# Side chains at the interface of a minibinder and a universal stress protein

An aspartate stood out at the head of a hydrophobic stretch of strand in the target, a universal stress protein from Streptococcus.

Target sequence: MTQKYENIMVAVDGSHESELAFEKGVNVALRNGSRLTIAHVIDTRALQSVSTFDADVYEDLQEDAKKLTAELKEKAQKSGIKYVDIVIEMGNPKTLLAIDIPEEHKVDLIMVGATGLNAFERLLVGSSSEYILRHAKVDLLVVRDPEKTL

Starting binder sequence: MSRVILKRAFKLGDNFAAEFYDEDNPGIHLIKRISEDEFRSIISLSKHPSELSIFARELAKDVFPPN

In silico complex, binder last:
């Protein structure tokens, strides 16, 4: 076995599966003494067809992301995680979650829920999972709602 | 008494990976990058399920703790 995980990223989108992934991430981080990075990506590909009203929509999405991630950071800190970072990005979830955020933050484990909002593509199905493994060069933990899939 | 199950081991470009899950939490799957030596060990243990189970548990212990 190689070394323990030092920085665990959890991709969150407000879904039940992302909440389960977050809870598992806190437990794995406590077990490994890891930093936790809470990542949320606002998928701008879904918004490209909207005209000049995009500024108000983007602002609302950013406020929702800040609220969600702040609540999760507080939960993680109360559970005992010493170093918790929040990362909110706009763009393509595949590249941001697999490459940009992990490289910038030195992430060595990515945690995702199996399903999520359409703004977060399912990273675990088909080419998305392969994309993360090919490009991120880190381990991946996938969390599915046991009532929905097995 | 949970058992860590090796679902598959595979090549991905120049790298190797394995997928594991815990029977007690089957909705949680770990896809771990592994070395070529670990990949070869999995292949050589494929006909020895008890030894493979022990090897799989060791590979995944940082995510799936022993009971």
């Amino acid at each position: 076995m190689t070394q323990k995980y030092e920085n665990i990223m959890v991709a969150v989108d407000g879904s039940h599966e992302s909440e389960l992934a977050f809870e598992k991430g806190v437990n794995v981080a406590l077990r490994n003494g890891s930093r936790l990075t809470i990542a949320h990506v606002i998928d701008t590909r879904a918004l490209q067809s909207v005209s000049t009203f995009d500024a108000d929509v983007y602002e609302d999405l950013q406020e929702d992301a800040k609220k969600l991630t702040a609540e999760l950071k507080e939960k993680a800190q109360k559970s005992g995680i010493k170093y918790v970072d929040i990362v909110i990005e706009m763009g393509n979830p595949k590249t941001l979650l697999a490459i940009d955020i992990p490289e910038e933050h030195k992430v060595d484990l990515i945690m995702v829920g199996a399903t999520g909002l359409n703004a977060f593509e399912r990273l675990l199905v088909g080419s998305s999972s392969e994309y993360i493994l090919r490009h991120a060069k880190v381990d991946l933990l996938v969390v599915r709602d046991p009532e929905k899939t097995l | 008494m949970s058992r860590v199950i090796l679902k598959r081991a595979f090549k991905l470009g120049d790298n190797f990976a394995a997928e594991f899950y815990d029977e007690d939490n089957p909705g949680i799957h770990l896809i771990k990058r592994i070395s070529e030596d670990e990949f070869r060990s999995i292949i050589s243990l494929s006909k020895h399920p008890s030894e493979l189970s022990i090897f799989a548990r060791e590979l995944a212990k940082d995510v799936f703790p022993p009971n």

That aspartate, Asp139, formed a salt bridge with Lys32 of the 67-residue binder. The binder's third strand paired with the target backbone at Leu140 and Val142, while its C-terminal loop lay against target Tyr5, Arg31 and Asn32. All structures and changes in binding described here were computational predictions, not experimental observations. Each mutant was made from and compared with the working design, the best binder up to that point.

## The paired strand and its neighboring loops

Changing lysine 32 to tyrosine, arginine 33 to glutamate and proline 65 to glutamate sent computed binding sharply down. The mutant could not be placed reliably on the target. Losing the salt bridge and adding negative charge near target Asp139 may both have contributed.

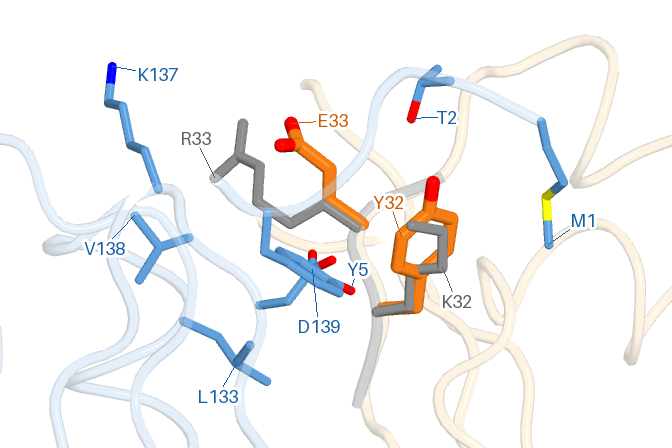
Lysine 32 to tyrosine and arginine 33 to glutamate, overlaid on the earlier pose, with old side chains gray, new ones orange and target residues, including Lys137 and Asp139, blue. In every panel, a dashed line is a polar contact in that particular model; a bond that most other predictions lack is treated as absent in the text.

With leucine 30 to glutamate and proline 65 to glutamate, the mutant was expected to be a much weaker binder. Its position was uncertain, but Leu30 had rested on target Leu141, a nonpolar surface probably ill suited to a carboxylate.

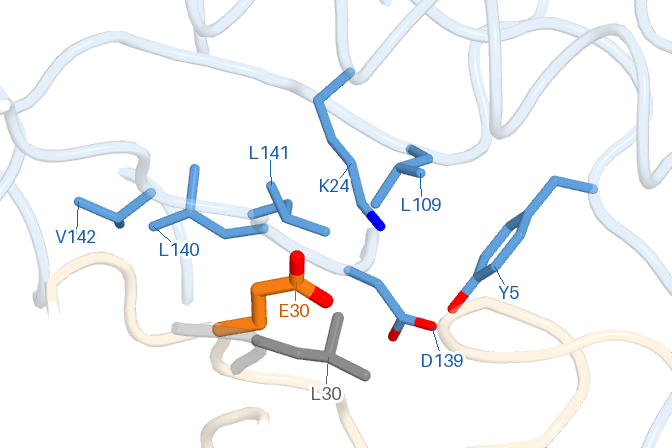
Leucine 30 to glutamate, overlaid on the earlier pose near target Leu109 and Leu141.

Computed binding went up with isoleucine 31 to phenylalanine. The residue kept its backbone hydrogen bond to target Leu140 and its contacts with Leu133 and Leu140, and now reached Ser129 and Val142. The larger ring probably filled the space between the target's helix and strand more fully. This mutant became the working design.

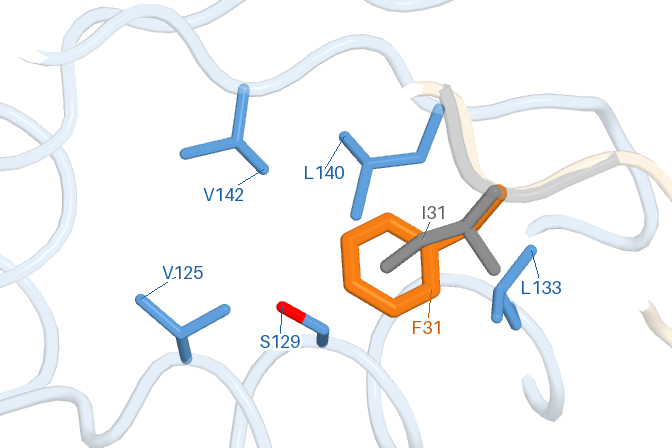
Isoleucine 31 to phenylalanine among target Ser129, Leu133, Leu140 and Val142.

In the C-terminal loop, lysine 61 to aspartate and aspartate 62 to glutamine together raised computed binding. Position 61 kept its backbone hydrogen bond to target Arg31, whose charge may suit aspartate better. Gln62 gained packing and a hydrogen bond to the backbone at target Gln3, while binder Val63 exchanged target Tyr5 for Val28. Both substitutions were carried forward, their separate effects unresolved.

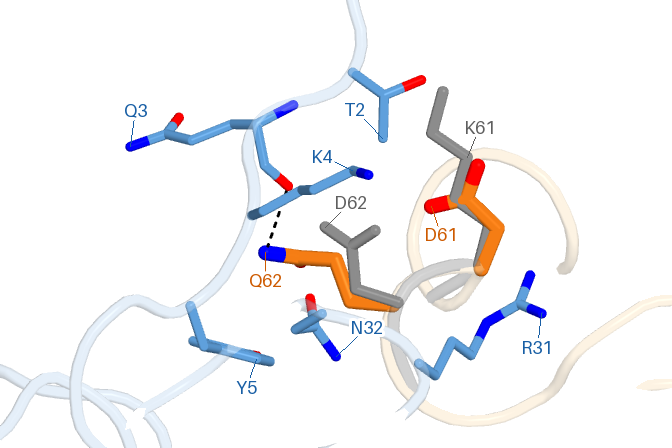
Lysine 61 to aspartate and aspartate 62 to glutamine near target Gln3, Tyr5 and Arg31.

Shortening isoleucine 28 to valine left computed binding about level. This strand residue lost touch with target Lys24 but still covered Leu141 and Val143, apparently enough. The working design kept isoleucine.

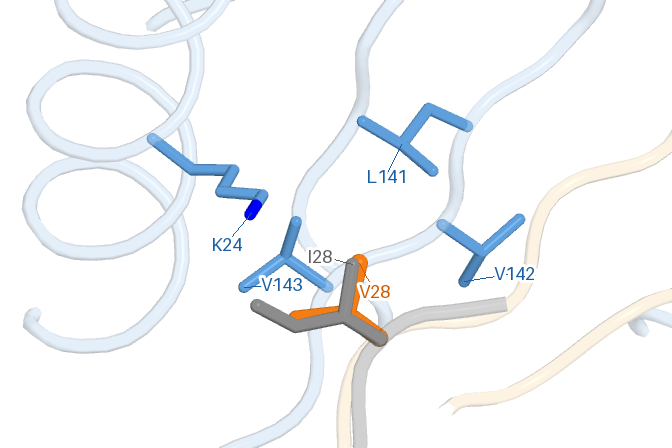
Isoleucine 28 to valine beside target Lys24, Leu141 and Val143.

Phenylalanine 31 to glutamate with arginine 33 to lysine was expected to give a far weaker binder. Glu31 hydrogen-bonded to target Ser129 but gave up the ring's contacts with Leu133 and Val142. Because Lys33 preserved arginine's hydrogen bonds, lost hydrophobic packing seemed the likelier cause.

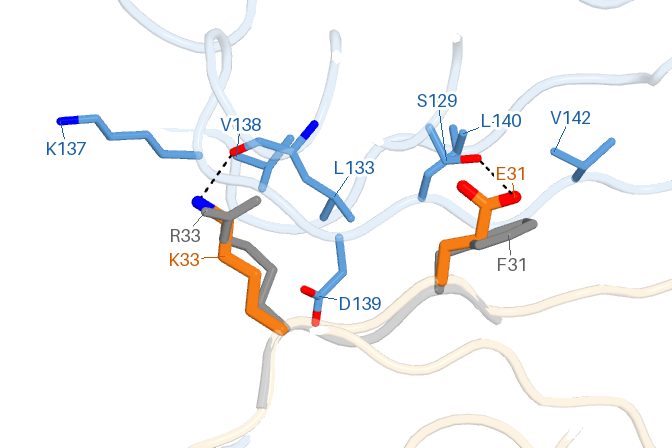
Phenylalanine 31 to glutamate and arginine 33 to lysine near target Ser129, Leu133 and Lys137.

Computed binding fell steeply with leucine 12 to isoleucine and phenylalanine 31 to threonine. No dependable bound arrangement emerged. Both original side chains had touched target Leu133, Leu12 from the binder's first strand, so the pair may have left that helix poorly covered.

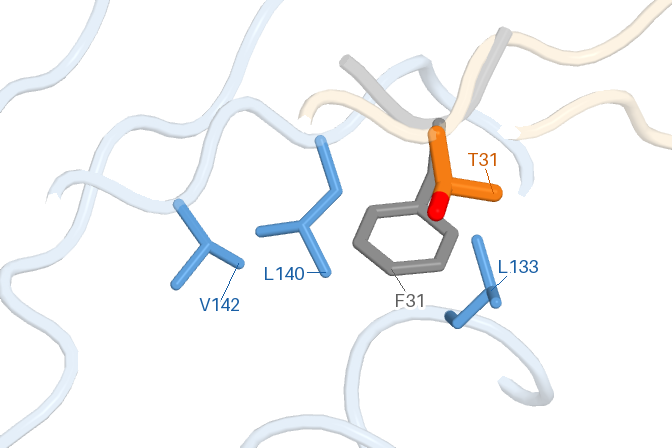
Phenylalanine 31 to threonine, overlaid on the earlier pose near target Leu133, Leu140 and Val142.

Combining leucine 12 to methionine, lysine 32 to aspartate and proline 66 to alanine greatly lowered computed binding. Asp32 put a like charge beside target Asp139 in place of the salt bridge, a plausible penalty. Met12 also lost target Arg134, Ala66 lost a glancing contact with target Arg31, and other loop contacts disappeared.

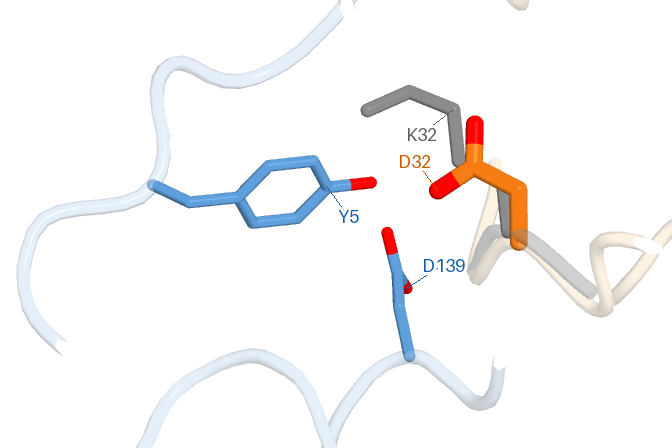
Lysine 32 to aspartate beside target Tyr5 and Asp139.

The mutant carrying phenylalanine 31 to tyrosine and valine 63 to glutamine was expected to bind much more weakly. Tyr31 retained the ring's contacts, but Gln63 left target Val28 and Leu141 for a hydrogen bond to the Gln3 backbone, and the binder shifted. Either substitution could have brought unwelcome polarity to a hydrophobic surface.

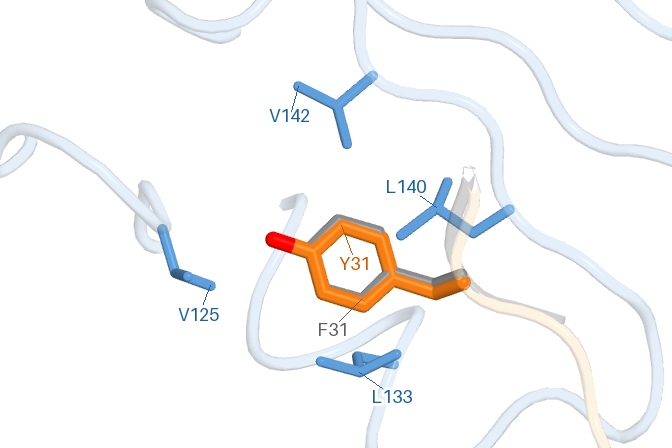
Phenylalanine 31 to tyrosine among target Val125, Leu133, Leu140 and Val142.

When leucine 30 to isoleucine accompanied phenylalanine 31 to tyrosine, computed binding went far down. The complex was too uncertain to interpret. Altered branching against target Leu141 and burial of the new hydroxyl were both possible causes.

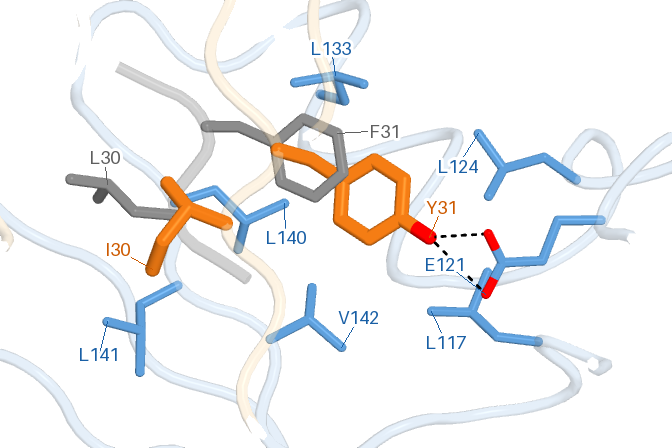
Leucine 30 to isoleucine and phenylalanine 31 to tyrosine with target Leu133, Leu140 and Leu141.

## The C-terminal loop and the entry to the strand

Histidine 29 to asparagine plus glutamine 62 to lysine produced a large drop in computed binding. Asn29 maintained strand pairing and added a hydrogen bond to target Arg144, but neighboring Ile28 lost target Val143. Lys62 lost the hydrogen bonds to target Gln3 and Asn32, perhaps loosening the loop.

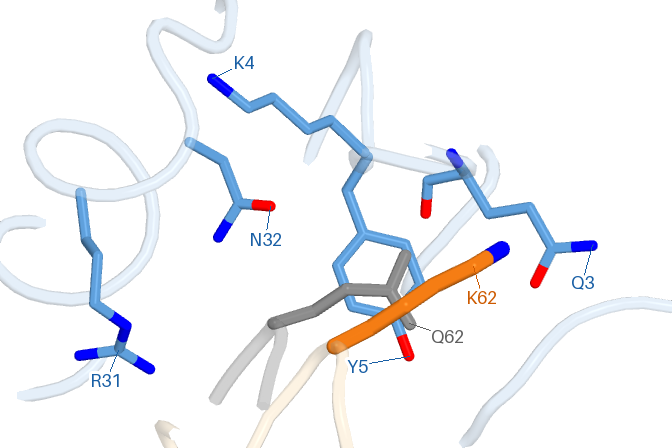
Glutamine 62 to lysine near target Gln3, Tyr5 and Asn32.

A much weaker binder was predicted from glycine 27 to aspartate, phenylalanine 31 to isoleucine and glutamine 62 to glycine. Although Asp27 gained packing against target Arg144 and Pro146, Ile31 fell short of target Val142, and Gly62 had no side chain for target Gln3 and Tyr5. Reversing the earlier gain at position 31 probably explained part of the loss.

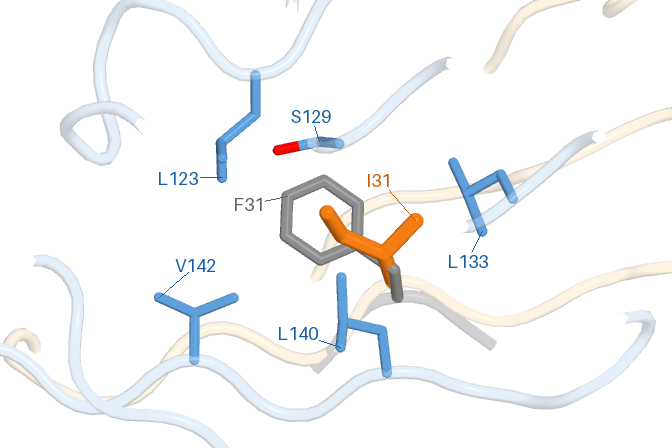
Phenylalanine 31 to isoleucine among target Leu123, Leu133, Leu140 and Val142.

Glutamine 62 to threonine made little difference to computed binding and was not retained. Thr62 lay against target Thr2 and Tyr5 and kept its backbone hydrogen bond to Asn32, suggesting that the bond to target Gln3 was dispensable.

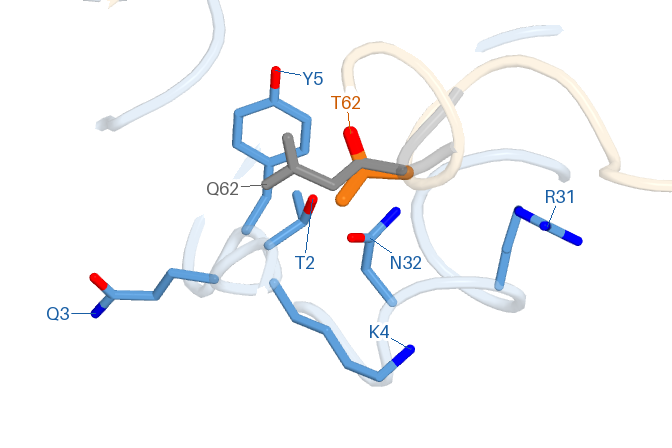
Glutamine 62 to threonine near target Thr2, Tyr5 and Asn32.

Computed binding held roughly steady with histidine 29 to tyrosine, aspartate 61 to serine and proline 65 to leucine. Tyr29 preserved backbone pairing with target Val142. Ser61 only grazed target Arg31, but Leu65 made a backbone hydrogen bond to it, possibly compensating. The working design was unchanged.

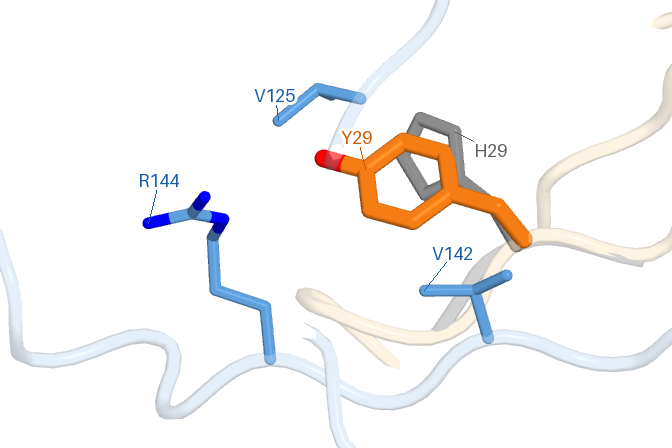
Histidine 29 to tyrosine beside target Val125, Val142 and Arg144.

## The rim and the first strand

Together, asparagine 15 to glutamine, asparagine 25 to glutamate and isoleucine 28 to valine were expected to make a stronger binder. Loop position 25, previously without a lasting contact, formed a salt bridge with target Lys24. Binder Gln15 made no stable contact and Val28 kept isoleucine's partners, making the bridge the likeliest explanation, though it was not tested alone. All three substitutions entered the working design.

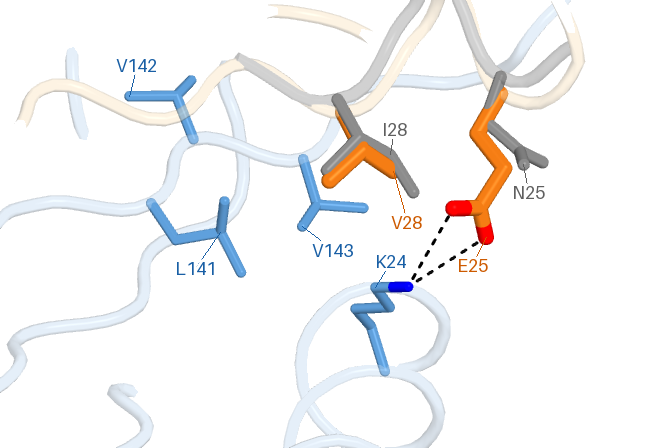
Asparagine 25 to glutamate and isoleucine 28 to valine near target Lys24, Leu141 and Val143.

In the first strand, arginine 8 to leucine and phenylalanine 10 to leucine drove computed binding far down. The binder found no reliable placement. Phe10 had touched target Leu133, whereas Arg8 had no consistent partner, so lost packing or a disturbed binder sheet might have been responsible.

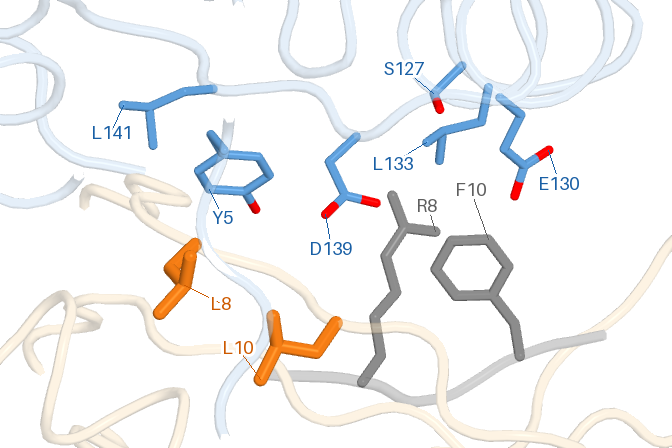
Arginine 8 to leucine and phenylalanine 10 to leucine, overlaid on the earlier pose near target Glu130 and Leu133.

Computed binding went down with arginine 8 to glutamate, lysine 32 to isoleucine and glutamine 62 to histidine. Ile32 still touched target Asp139 but could not pair with its charge, His62 traded target Gln3 for Lys4, and position 8 remained unengaged. A new salt bridge between binder Asp61 and target Arg31 apparently did not compensate.

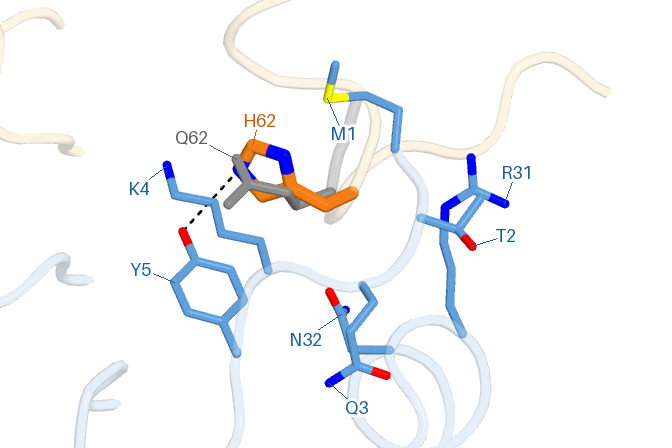
Glutamine 62 to histidine near target Gln3, Lys4 and Tyr5.

Lysine 7 to glutamate left computed binding essentially unchanged and was not adopted. Neither side chain made a persistent contact with the target.

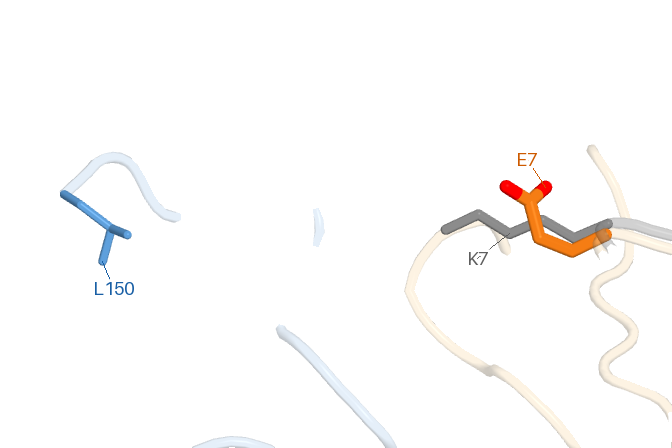
Lysine 7 to glutamate with target Leu150.

## The whole interface

The best design combined isoleucine 31 to phenylalanine, lysine 61 to aspartate, aspartate 62 to glutamine, asparagine 15 to glutamine, asparagine 25 to glutamate and isoleucine 28 to valine. It was expected to be a far stronger binder than the starting design, and its interface was modelled with confidence.

Final binder sequence: MSRVILKRAFKLGDQFAAEFYDEDEPGVHLFKRISEDEFRSIISLSKHPSELSIFARELADQVFPPN

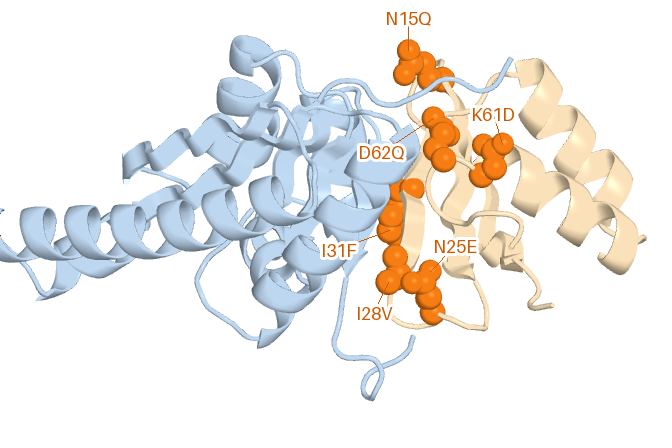
The final complex, with the target pale blue, the binder pale orange and side chains differing from the start as orange spheres.

The predictions favored a binder strand paired with target Leu140 and Val142 and surrounded by hydrophobic packing. The clearest preference was for phenylalanine at binder position 31, which joined Phe10 and Leu12 around target Leu133. Binder Leu30, Val63 and either valine or isoleucine at 28 covered target Leu141. At the edges, the predictions favored complementary charges, with Lys32 facing target Asp139 and Glu25 facing target Lys24, and glutamine or threonine at 62 against target Tyr5.

The changes to avoid, all inferred from combined substitutions, were acidic residues near target Asp139, polar side chains at binder positions 30, 31 and 63, and smaller replacements for the two phenylalanines against target Leu133.